Designing a minibinder against YbbH

The target is the putative HTH-type transcriptional regulator YbbH, from Bacillota.

Target sequence: MANILKIIYKEYDSFTPSKKAIADYIINHTNYIIYDTLSELAQKIGTSTTSIVRFAQSLGFDGYSGLQTSIREYTHADDPFNASKTLDNIENKTTHDLFKQSIDKDIENLNQTLKTIDPTLLEKSVEKINTARNVYIIGYNDSFTLAYYMTMRLGQIRENVHLLQSVGGVYPYEIVDSNKDDLLIAYWFPRYSLYTLNIINRIKKNDGTVLIISSSNTEKIKEFGDIILPTHVYGGGVKESLIAPISLSSYLVSLAAVKDYDKATKYIRESEKILQNGFYLDT

Starting minibinder sequence: SKVDKAVKKMEESLDKYSKSDEYKRFAEQMKNPKIADQAFFNFALAATEYVRLHQVMYSDQYDLNDAEKAEFGERAQKLLVRFVQEFLADN

Predicted structure:
């Protein structure tokens, strides 16, 4: 199947304004078009269904469905709505084989994360964690699990750890007064939530430090963080595996505690006194 | 103007991206006819994502109003198209 994007870019300068509008939409929404009906797409672009069909035909595709098929063939298996590629990958494998494969992939992700992360960036991260006035932590959608874990663990060893609300659309007013003494820890993975970007940008405007924990390829986000820690998150299917970033988060807390041992120990003891008052069966 | 500053920042960011390891890996993949079409498709998506992230960032950093964001978006789109066309011509 011909590559729709290659054709669009080769012919772009010859397009009428109407064709450029369709082309620009396709360029900016390539992975999402495969989920739209022709009518839905026409409405989103602000054009007629006839115009879209003619556009596809003028580029050599069999109407809109031919255009969608071309895009679908080039889309990687990590697309959550491309379940047929995921199912093909598991065909002819036992449940035990698939479980072993899942575990082996998590181990590989951990090993590759170990090889990839610069230890000096880990030390710098812990220094910022231990010296910051406030530590703000954010993770959008699936990354909220990471942010929550980090908040709970880090809050056991230091004060002023704040999980920023990323559910329900509430703006986190806590960061309005952020400044150069504050740290943001952002769990920010492709496809890079714009909500998290806006928070990152606000912290940067206030001269705060931004630590980003992300996937292994960080080239697109280098300018967004002061420290960027890559993790390998290949899940081999519909969704990423969060095992490596969880392990990294656990390590960061452990190292922070070791590097400020007296403070961390005191804080742990005070927290345990509170929990002993009926929070668990052994009180 | 604020838009001119945001566009200049976008141009600088694209220049930096053209020197990145990711860009070089795409360019190397284009040399293999078996995967060249897939490599170009992946590059075009990566470049688009790069421009969109920086468009949001610079729109916020320069406090662009709605009219300024629309102008910046149009100029950023032109930069994206030129950038990808140049990659295709060079590879």
């Amino acid at each position: 199947m011909a590559n729709i994007l290659k054709i669009i870019y080769k012919e772009y300068d010859s397009f009428t304004p109407s064709k450029k509008a369709i082309a620009d939409y396709i360029i900016n929404h390539t992975n999402y078009i495969i989920y739209d009906t022709l009518s839905e797409l026409a409405q989103k672009i602000g054009t007629s269904t006839t115009s879209i069909v003619r556009f596809a035909q003028s580029l050599g595709f069999d109407g809109y469905s031919g255009l969608q098929t071309s895009i679908r063939e080039y889309t990687h298996a990590d697309d959550p709505f491309n379940a047929s590629k995921t199912l093909d990958n598991i065909e002819n494998k036992t449940t035990h084989d698939l479980f072993k494969q899942s575990i082996d992939k998590d181990i590989e992700n951990l090993n590759q994360t170990l090889k990839t992360i610069d230890p000096t960036l880990l030390e710098k991260s812990v220094e910022k964690i231990n010296t910051a006035r406030n530590v703000y932590i954010i993770g959008y959608n699936d990354s909220f699990t990471l942010a929550y874990y980090m908040t709970m663990r880090l809050g056991q060893i230091r004060e002023n750890v704040h999980l920023l609300q990323s559910v329900g659309g509430v703006y986190p007013y806590e960061i309005v007064d952020s400044n150069k003494d504050d740290l943001l820890i952002a769990y920010w993975f492709p496809r890079y939530s714009l909500y998290t970007l806006n928070i990152i940008n606000r912290i940067k405007k206030n001269d705060g430090t931004v630590l980003i924990i992300s996937s292994s390829n960080t080239e697109k986000i280098k300018e967004f963080g002061d420290i960027i820690l890559p993790t390998h998150v290949y899940g081999g299917g519909v969704k990423e595996s969060l095992i490596a970033p969880i392990s990294l988060s656990s390590y960061l807390v452990s190292l922070a505690a070791v590097k400020d041992y007296d403070k961390a120990t005191k804080y742990i003891r005070e927290s345990e006194k509170i929990l002993q008052n009926g929070f668990y069966l052994d009180t | 103007s604020k838009v001119d500053k945001a566009v200049k920042k976008m141009e600088e960011s694209l220049d930096k991206y053209s020197k990145s390891d990711e860009y070089k890996r795409f360019a190397e993949q284009m040399k293999n006819p078996k995967i060249a079409d897939q490599a170009f498709f992946n590059f075009a998506l990566a470049a688009t994502e790069y421009v969109r992230l920086h468009q949001v960032m610079y729109s916020d950093q320069y406090d662009l109003n709605d009219a300024e964001k629309a102008e910046f978006g149009e100029r950023a789109q032109k930069l994206l198209v030129r950038f990808v066309q140049e990659f295709l011509a060079d590879n």

Every structure here is a prediction, and every effect on binding is computed from those models rather than measured.

The first variant combines R52Q and M57K, and the predicted effect is strongly negative. In the starting binder's third helix, Arg52 hydrogen-bonds to target Asn28, while Met57 rests against target Lys204 and Phe224. The mutations shorten and neutralize one side chain and put a charge on the other. The variant cannot be placed reliably on the target, so there are no new contacts to inspect, and the start remains the working design.

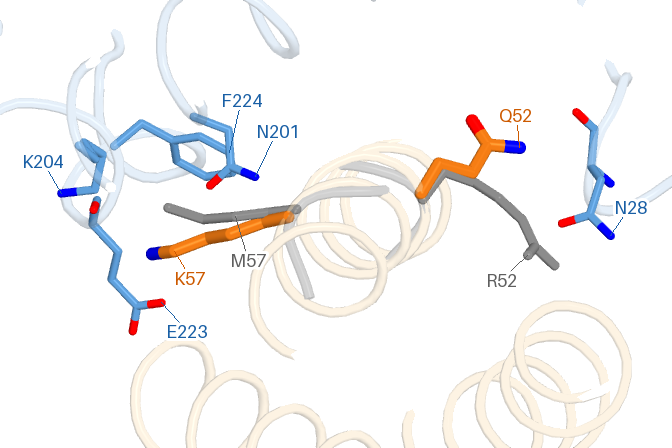
R52Q and M57K overlaid on the earlier pose near target Asn28, Lys204 and Phe224, with old side chains in gray, new ones in orange and target residues in blue. These views use one predicted model apiece and draw its polar contacts as dashes; the text counts only contacts that most of the models share.

Pairing M57K with R82K makes computed binding go up. The binder's Lys57 still lies against target Phe224 and now hydrogen-bonds to the backbone of target Glu223. Lysine plausibly suits this spot because its greasy stem ends in a hydrogen-bond donor. A close approach between like charges, binder Asp21 and target Glu219, also disappears. Position 82, in helix 4, makes no lasting contact before or after. Both mutations enter the working design, and R52Q becomes the likelier cause of the previous loss.

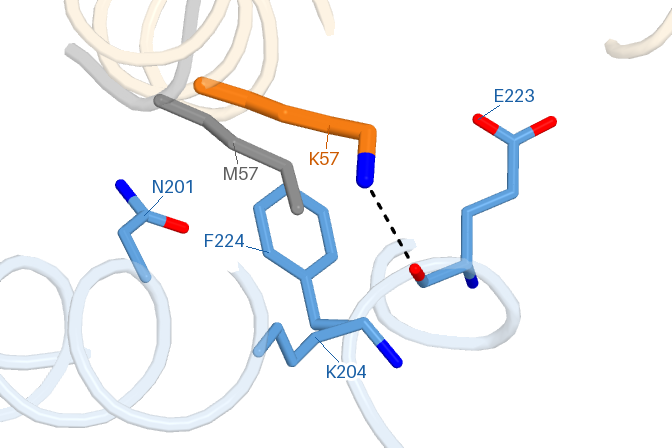
M57K beside target Lys204, Glu223 and Phe224.

With E22A, L53M and L88R, the modelled interface deteriorates sharply. In the working design, Glu22 of helix 2 hydrogen-bonds to target Asn217 and forms a salt bridge with target Lys220. Binder Leu53 sits among the target's aromatic Trp188, Tyr192 and Phe224, and binder Leu88 leans on target Lys6 and Lys10. Alanine cannot make the glutamate's bonds, and arginine may be repelled by the lysines, but no trustworthy complex emerges to check either idea.

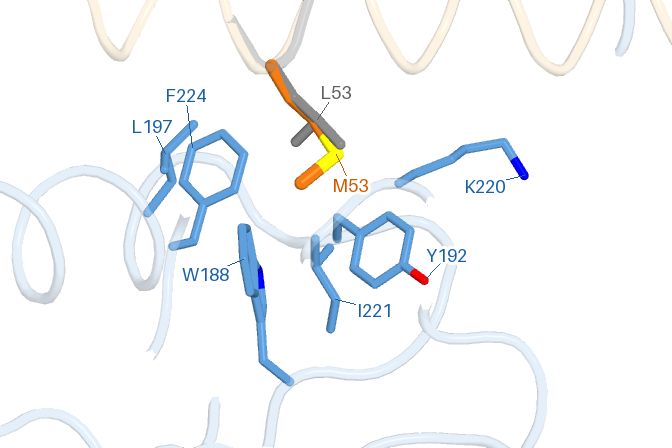
L53M overlaid on the earlier pose, among target Trp188, Tyr192 and Phe224.

The variant carrying D37H, L80S and Q85F is expected to be a much weaker binder. Asp37, in the binder's third helix, normally forms a salt bridge with target Lys6. In helix 4, Gln85 hydrogen-bonds to the backbone of target Tyr9, while Leu80 only grazes the target. Histidine lacks the negative charge and phenylalanine the polar tip, and serine might loosen the binder's own packing. With no dependable pose, the blame cannot be divided.

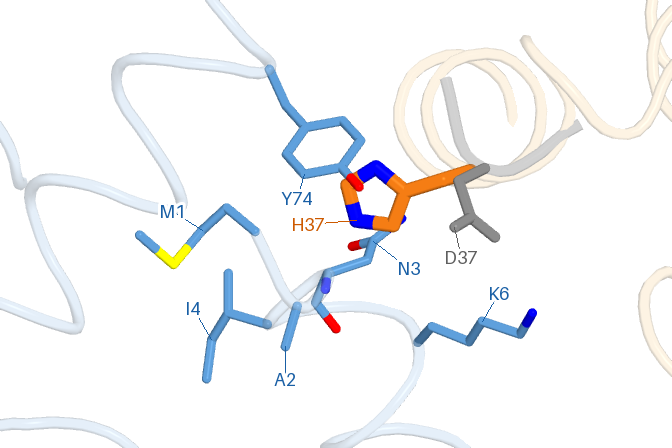
D37H overlaid on the earlier pose, near target Asn3, Lys6 and Tyr74.

V56R and Q77R together leave computed binding about level. Binder Arg56 lies against target Leu194 and Leu197 as valine did, presumably using its hydrocarbon stem. Binder Arg77 gives up the glutamine's hydrogen bonds to target Asp24 and Asn28 and merely brushes the latter. The contacts do not explain why this costs so little. Neither mutation is kept.

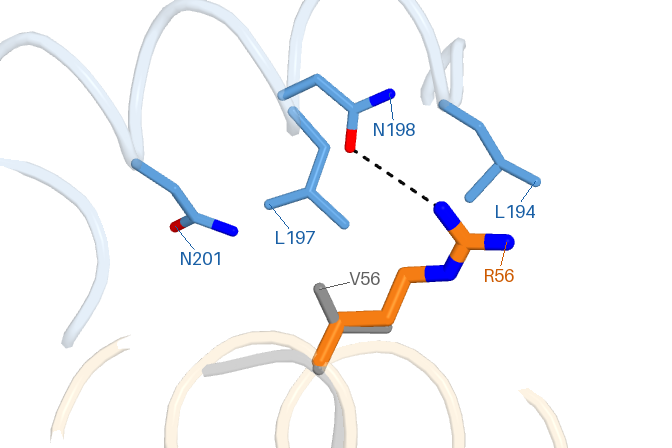
V56R with target Leu194, Leu197 and Asn201.

Next come E22Y, F41L and E49W, and computed binding goes down steeply. The binder's Glu22 and Glu49 both formed salt bridges with target Lys220, and neither aromatic replacement holds a stable contact. Binder Leu41 keeps the phenylalanine's contact with target Leu5 and Tyr74 but trades target Thr30 for Thr75. The binder also shifts, and its Lys16 loses a salt bridge to target Glu223. Removing the acidic partners of Lys220 is a plausible cause, though F41L may contribute.

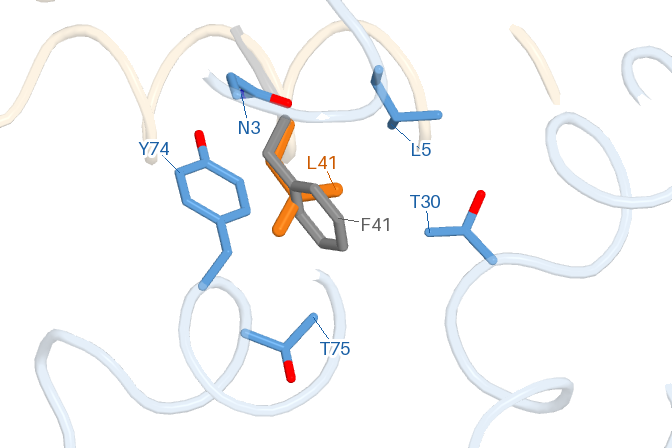
F41L near target Leu5, Thr30, Tyr74 and Thr75, with the old binder overlaid on the new pose.

H54R, Q61E and V84T have a positive predicted effect. In helix 3, the binder's His54 hydrogen-bonded to target Glu223 and touched target Phe224. Arginine keeps the ring contact, forms a salt bridge with Glu223 and reaches the backbone of target Lys220 with a hydrogen bond, although binder Lys57 loses its own backbone bond to Glu223. Binder position 61 has no persistent contact either way, and Thr84 meets target Tyr9 as valine did. Arginine's reach and charge are therefore the likeliest explanation, though H54R is not tested alone. All three mutations join the working design.

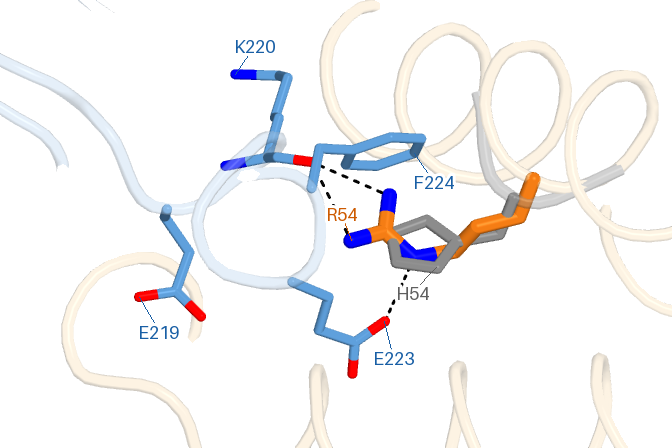
H54R with target Lys220, Glu223 and Phe224.

When N42F, A46V and V81I are introduced, the modelled interface deteriorates. Binder Asn42 hydrogen-bonded to target Asp78, whereas phenylalanine can only lie against that residue and its neighbours Asp79 and Pro80. Binder Val46 loses the alanine's faint contact with target Lys220, and binder Ile81 preserves the packing on target Tyr9 and Tyr12. Farther away, the binder's Glu22 lets go of target Asn217 and Glu219. The lost polar bonds may outweigh the added bulk, and the variant is dropped.

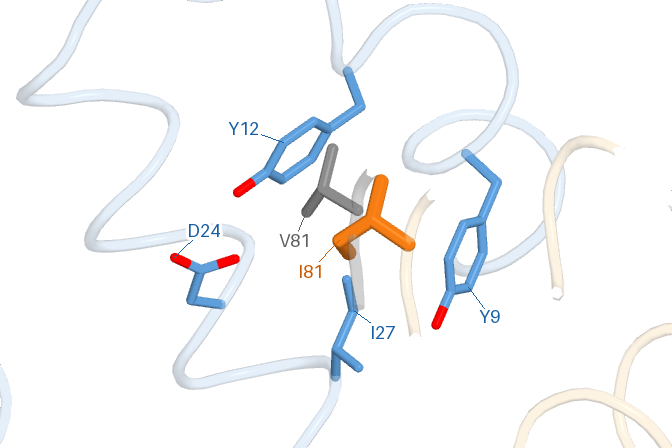
V81I beside target Tyr9 and Tyr12.

For F40Q with N42S, the predicted effect is large and negative. The binder's Phe40 ordinarily sits against target Lys6 and Tyr9, a surface that polar glutamine probably covers less well. Serine may also be too short to copy the bond from binder Asn42 to target Asp78. Both ideas are inferences from the old contacts, since the variant finds no convincing placement.

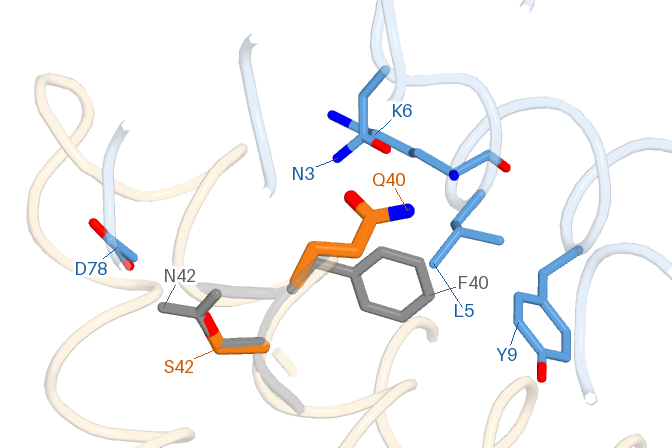
F40Q and N42S overlaid on the earlier pose, near target Lys6, Tyr9 and Asp78.

Combining E22Y and F40W is expected to give a far weaker binder. Its Trp40 retains contact with target Lys6 and Tyr9 and adds Leu5. Its Tyr22 touches target Asn217 and Glu219, but without the glutamate's hydrogen bond or its salt bridge to target Lys220. Nearby binder residues suffer too: Gln38 stops packing against target Tyr74, and Phe41 against target Asn3. The missing charge, the larger ring at position 40, or both could be responsible.

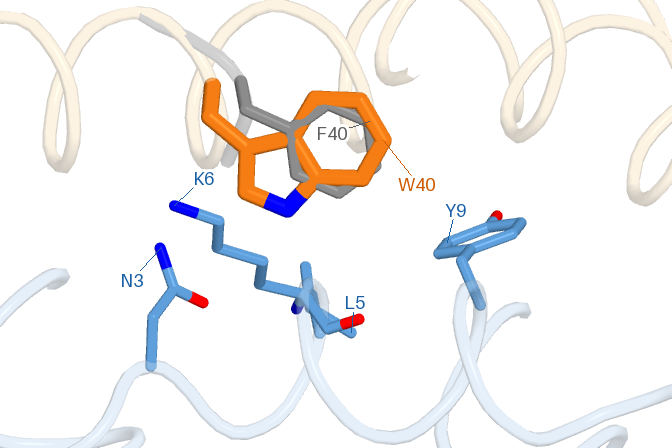
F40W with target Leu5, Lys6 and Tyr9.

L53N, R54F and T84M produce no appreciable change in computed binding. The binder's Leu53 had nestled among target aromatics and its Arg54 had paired with target Glu223, yet neither replacement keeps a consistent contact. Binder Met84 still meets target Tyr9. The whole binder moves, bringing its Ala44 against target Leu5 and separating its Glu22 from target Asn217. The contacts do not account for the tie, and a changed pose says little about what the original one tolerates. The working design stays as it is.

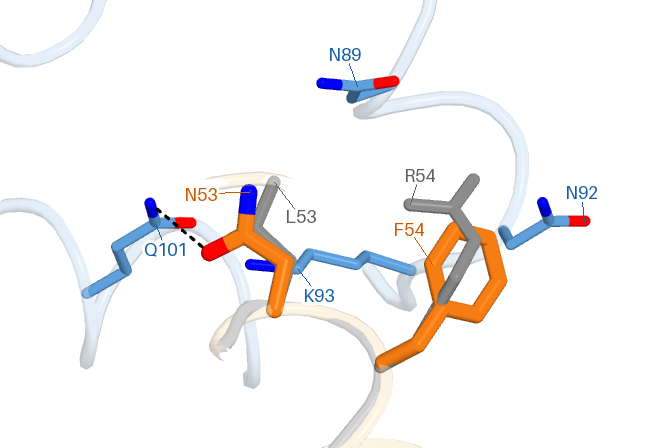
L53N and R54F with target Asn89, Asn92, Lys93 and Gln101, the old binder overlaid on the new pose.

With N42I and V56W, computed binding goes down. Binder Ile42 exchanges the hydrogen bond to target Asp78 for contact with target Pro80, while binder Trp56 keeps target Leu197 and extends to Asn201. Some packing appears elsewhere, but the binder's Arg54 comes away from target Phe224 and its Glu22 from target Glu219. Again, extra nonpolar contact seems a poor substitute for the asparagine's bond, although the tryptophan could equally be at fault.

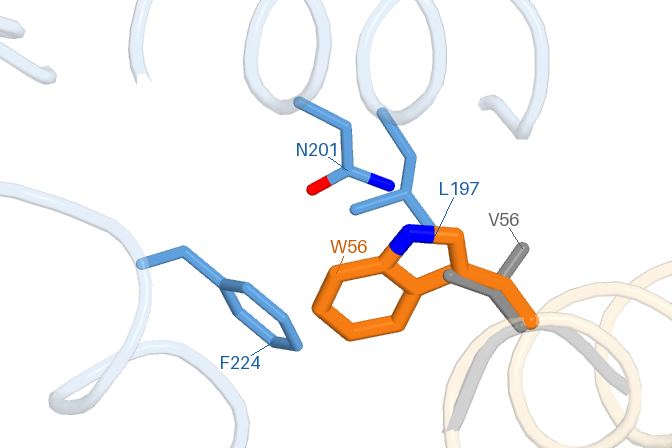
V56W near target Leu197, Asn201 and Phe224, with the old binder overlaid on the new pose.

Another variant brings together E22Y, F40V and T48Y, and the modelled interface deteriorates severely. It removes the charge of binder Glu22, shrinks the ring at position 40 to a small branched group, and puts a large ring where binder Thr48 met target Ile27 and Asn28. No reliable bound arrangement is predicted. Every variant that replaces Glu22 fares badly, though always in company with other mutations.

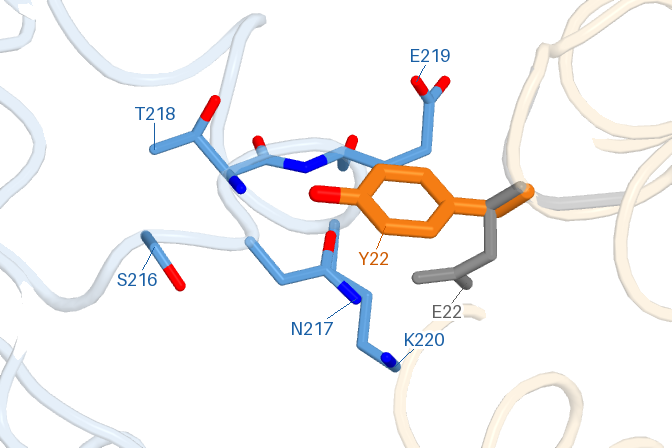
E22Y overlaid on the earlier pose, beside target Asn217, Glu219 and Lys220.

The predicted effect of D21F, A46K and K57Q is negative. Locally, little changes: binder position 21 still lacks a lasting contact, position 46 still skims target Lys220, and Gln57 rests on target Phe224 as lysine did. However, the binder's Ser20 and Glu22 both lose touch with target Glu219, and the bond to target Asn217 goes too. A new lysine near Lys220 might unsettle this region, but the contacts point to no single cause.

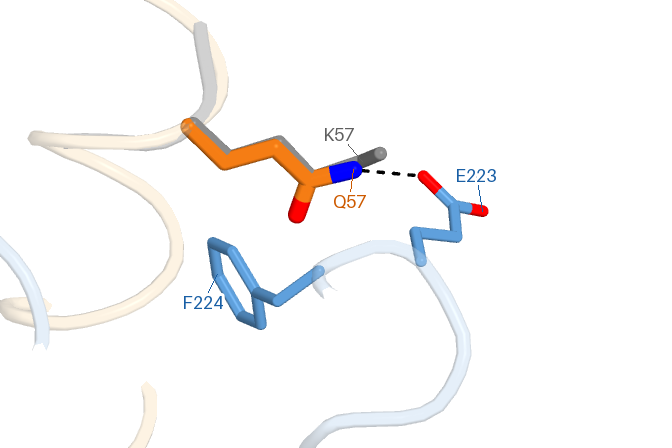
K57Q beside target Glu223 and Phe224, with the old binder overlaid on the new pose.

A variant with F41H, Y50E and V56I is expected to be a weaker binder. Its His41 gains a hydrogen bond to target Asn3 but loses the phenylalanine's contact with target Thr30. Its Glu50 forms a salt bridge with target Lys220, where tyrosine simply packed, and its Ile56 adds contact with target Leu194. Meanwhile, hydrogen bonds disappear between binder Glu22 and target Asn217 and between binder Asp37 and target Asn3. Polar groups pay a price for leaving water, so the new bonds may not make up for the larger, greasier rings they replace.

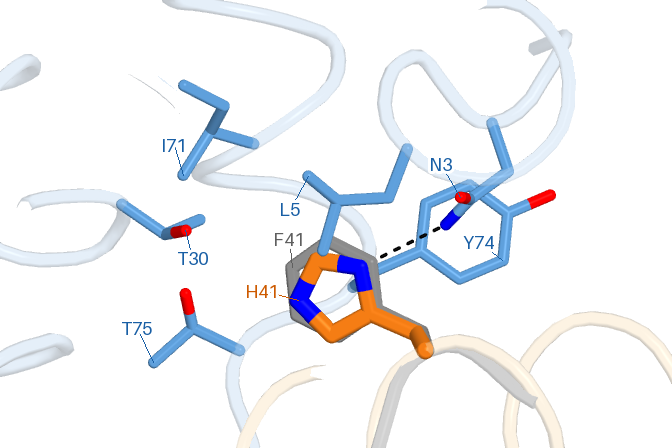
F41H among target Asn3, Leu5, Thr30 and Tyr74.

After T48H and R52K, the modelled interface is about as good as before. Binder His48 keeps the threonine's packing on target Ile27 and Asn28 and adds hydrogen bonds to Asn28, including its backbone. Binder Lys52 loses the arginine's bond to that same residue and hardly reaches it. The gain and loss may cancel, and the pair is not adopted.

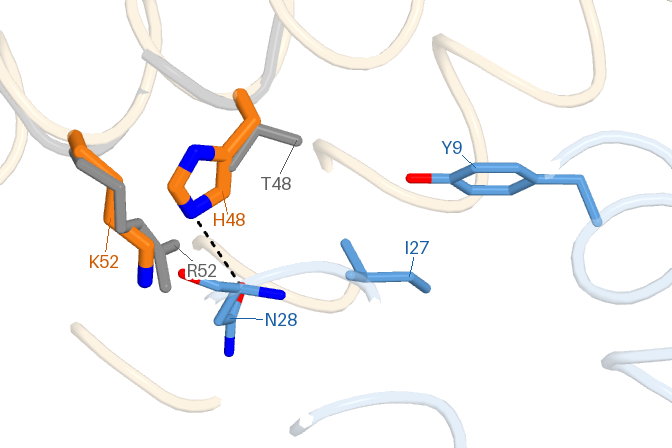
T48H and R52K with target Tyr9, Ile27 and Asn28.

T48D with L88M has a roughly neutral predicted effect. Binder Asp48 swaps the threonine's packing for a hydrogen bond to target Asn28. Binder Met88 remains against target Lys10 and touches target Tyr9 in place of Lys6. These look like even trades, and the working design is unchanged.

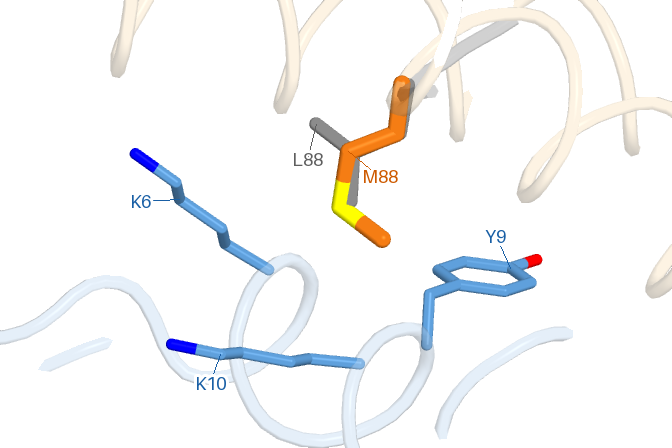
L88M beside target Lys6, Tyr9 and Lys10.

The best design overall carries H54R, M57K, Q61E, R82K and V84T. Its interface is predicted with confidence, and it is expected to be a stronger binder than the start.

Final sequence: SKVDKAVKKMEESLDKYSKSDEYKRFAEQMKNPKIADQAFFNFALAATEYVRLRQVKYSDEYDLNDAEKAEFGERAQKLLVKFTQEFLADN

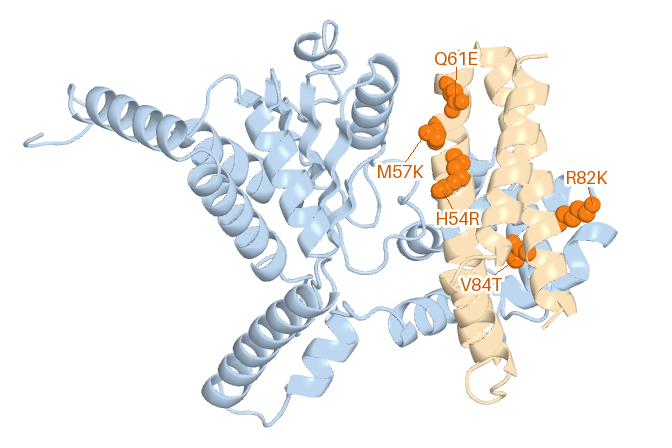
The final complex, with the target in pale blue, the binder in pale orange and the side chains that differ from the start as orange spheres.

The predictions favor a binder whose third helix carries most of the interface, supported by helices 2 and 4. Facing target Glu223 and Phe224, they prefer long, positive side chains: binder Arg54 and Lys57 each arrive in an improved variant, alongside other mutations. Around target Lys220, they favor keeping the binder's acidic Glu22 and Glu49, with Glu22 also bonding to target Asn217. Binder Leu53 supplies nonpolar packing against the nearby target aromatics in this pose.

Against target Leu5, Lys6, Tyr9 and Tyr74, the models favor phenylalanine at binder positions 40 and 41, flanked by Asp37 for the salt bridge to Lys6 and Asn42 for the bond to target Asp78. Target Asn28 appears to want a hydrogen-bond partner, either binder Arg52 or a polar residue at 48. Binder positions 56, 77, 84 and 88 accept some variation.

The changes to avoid, by these predictions, are removing the acids at binder positions 22, 37 and 49, resizing the two phenylalanines or making them polar, and trading established hydrogen bonds for hydrophobic bulk. Because mutations come in groups, the evidence is firmest where a pattern repeats, at the binder's Glu22, Phe40 and Asn42.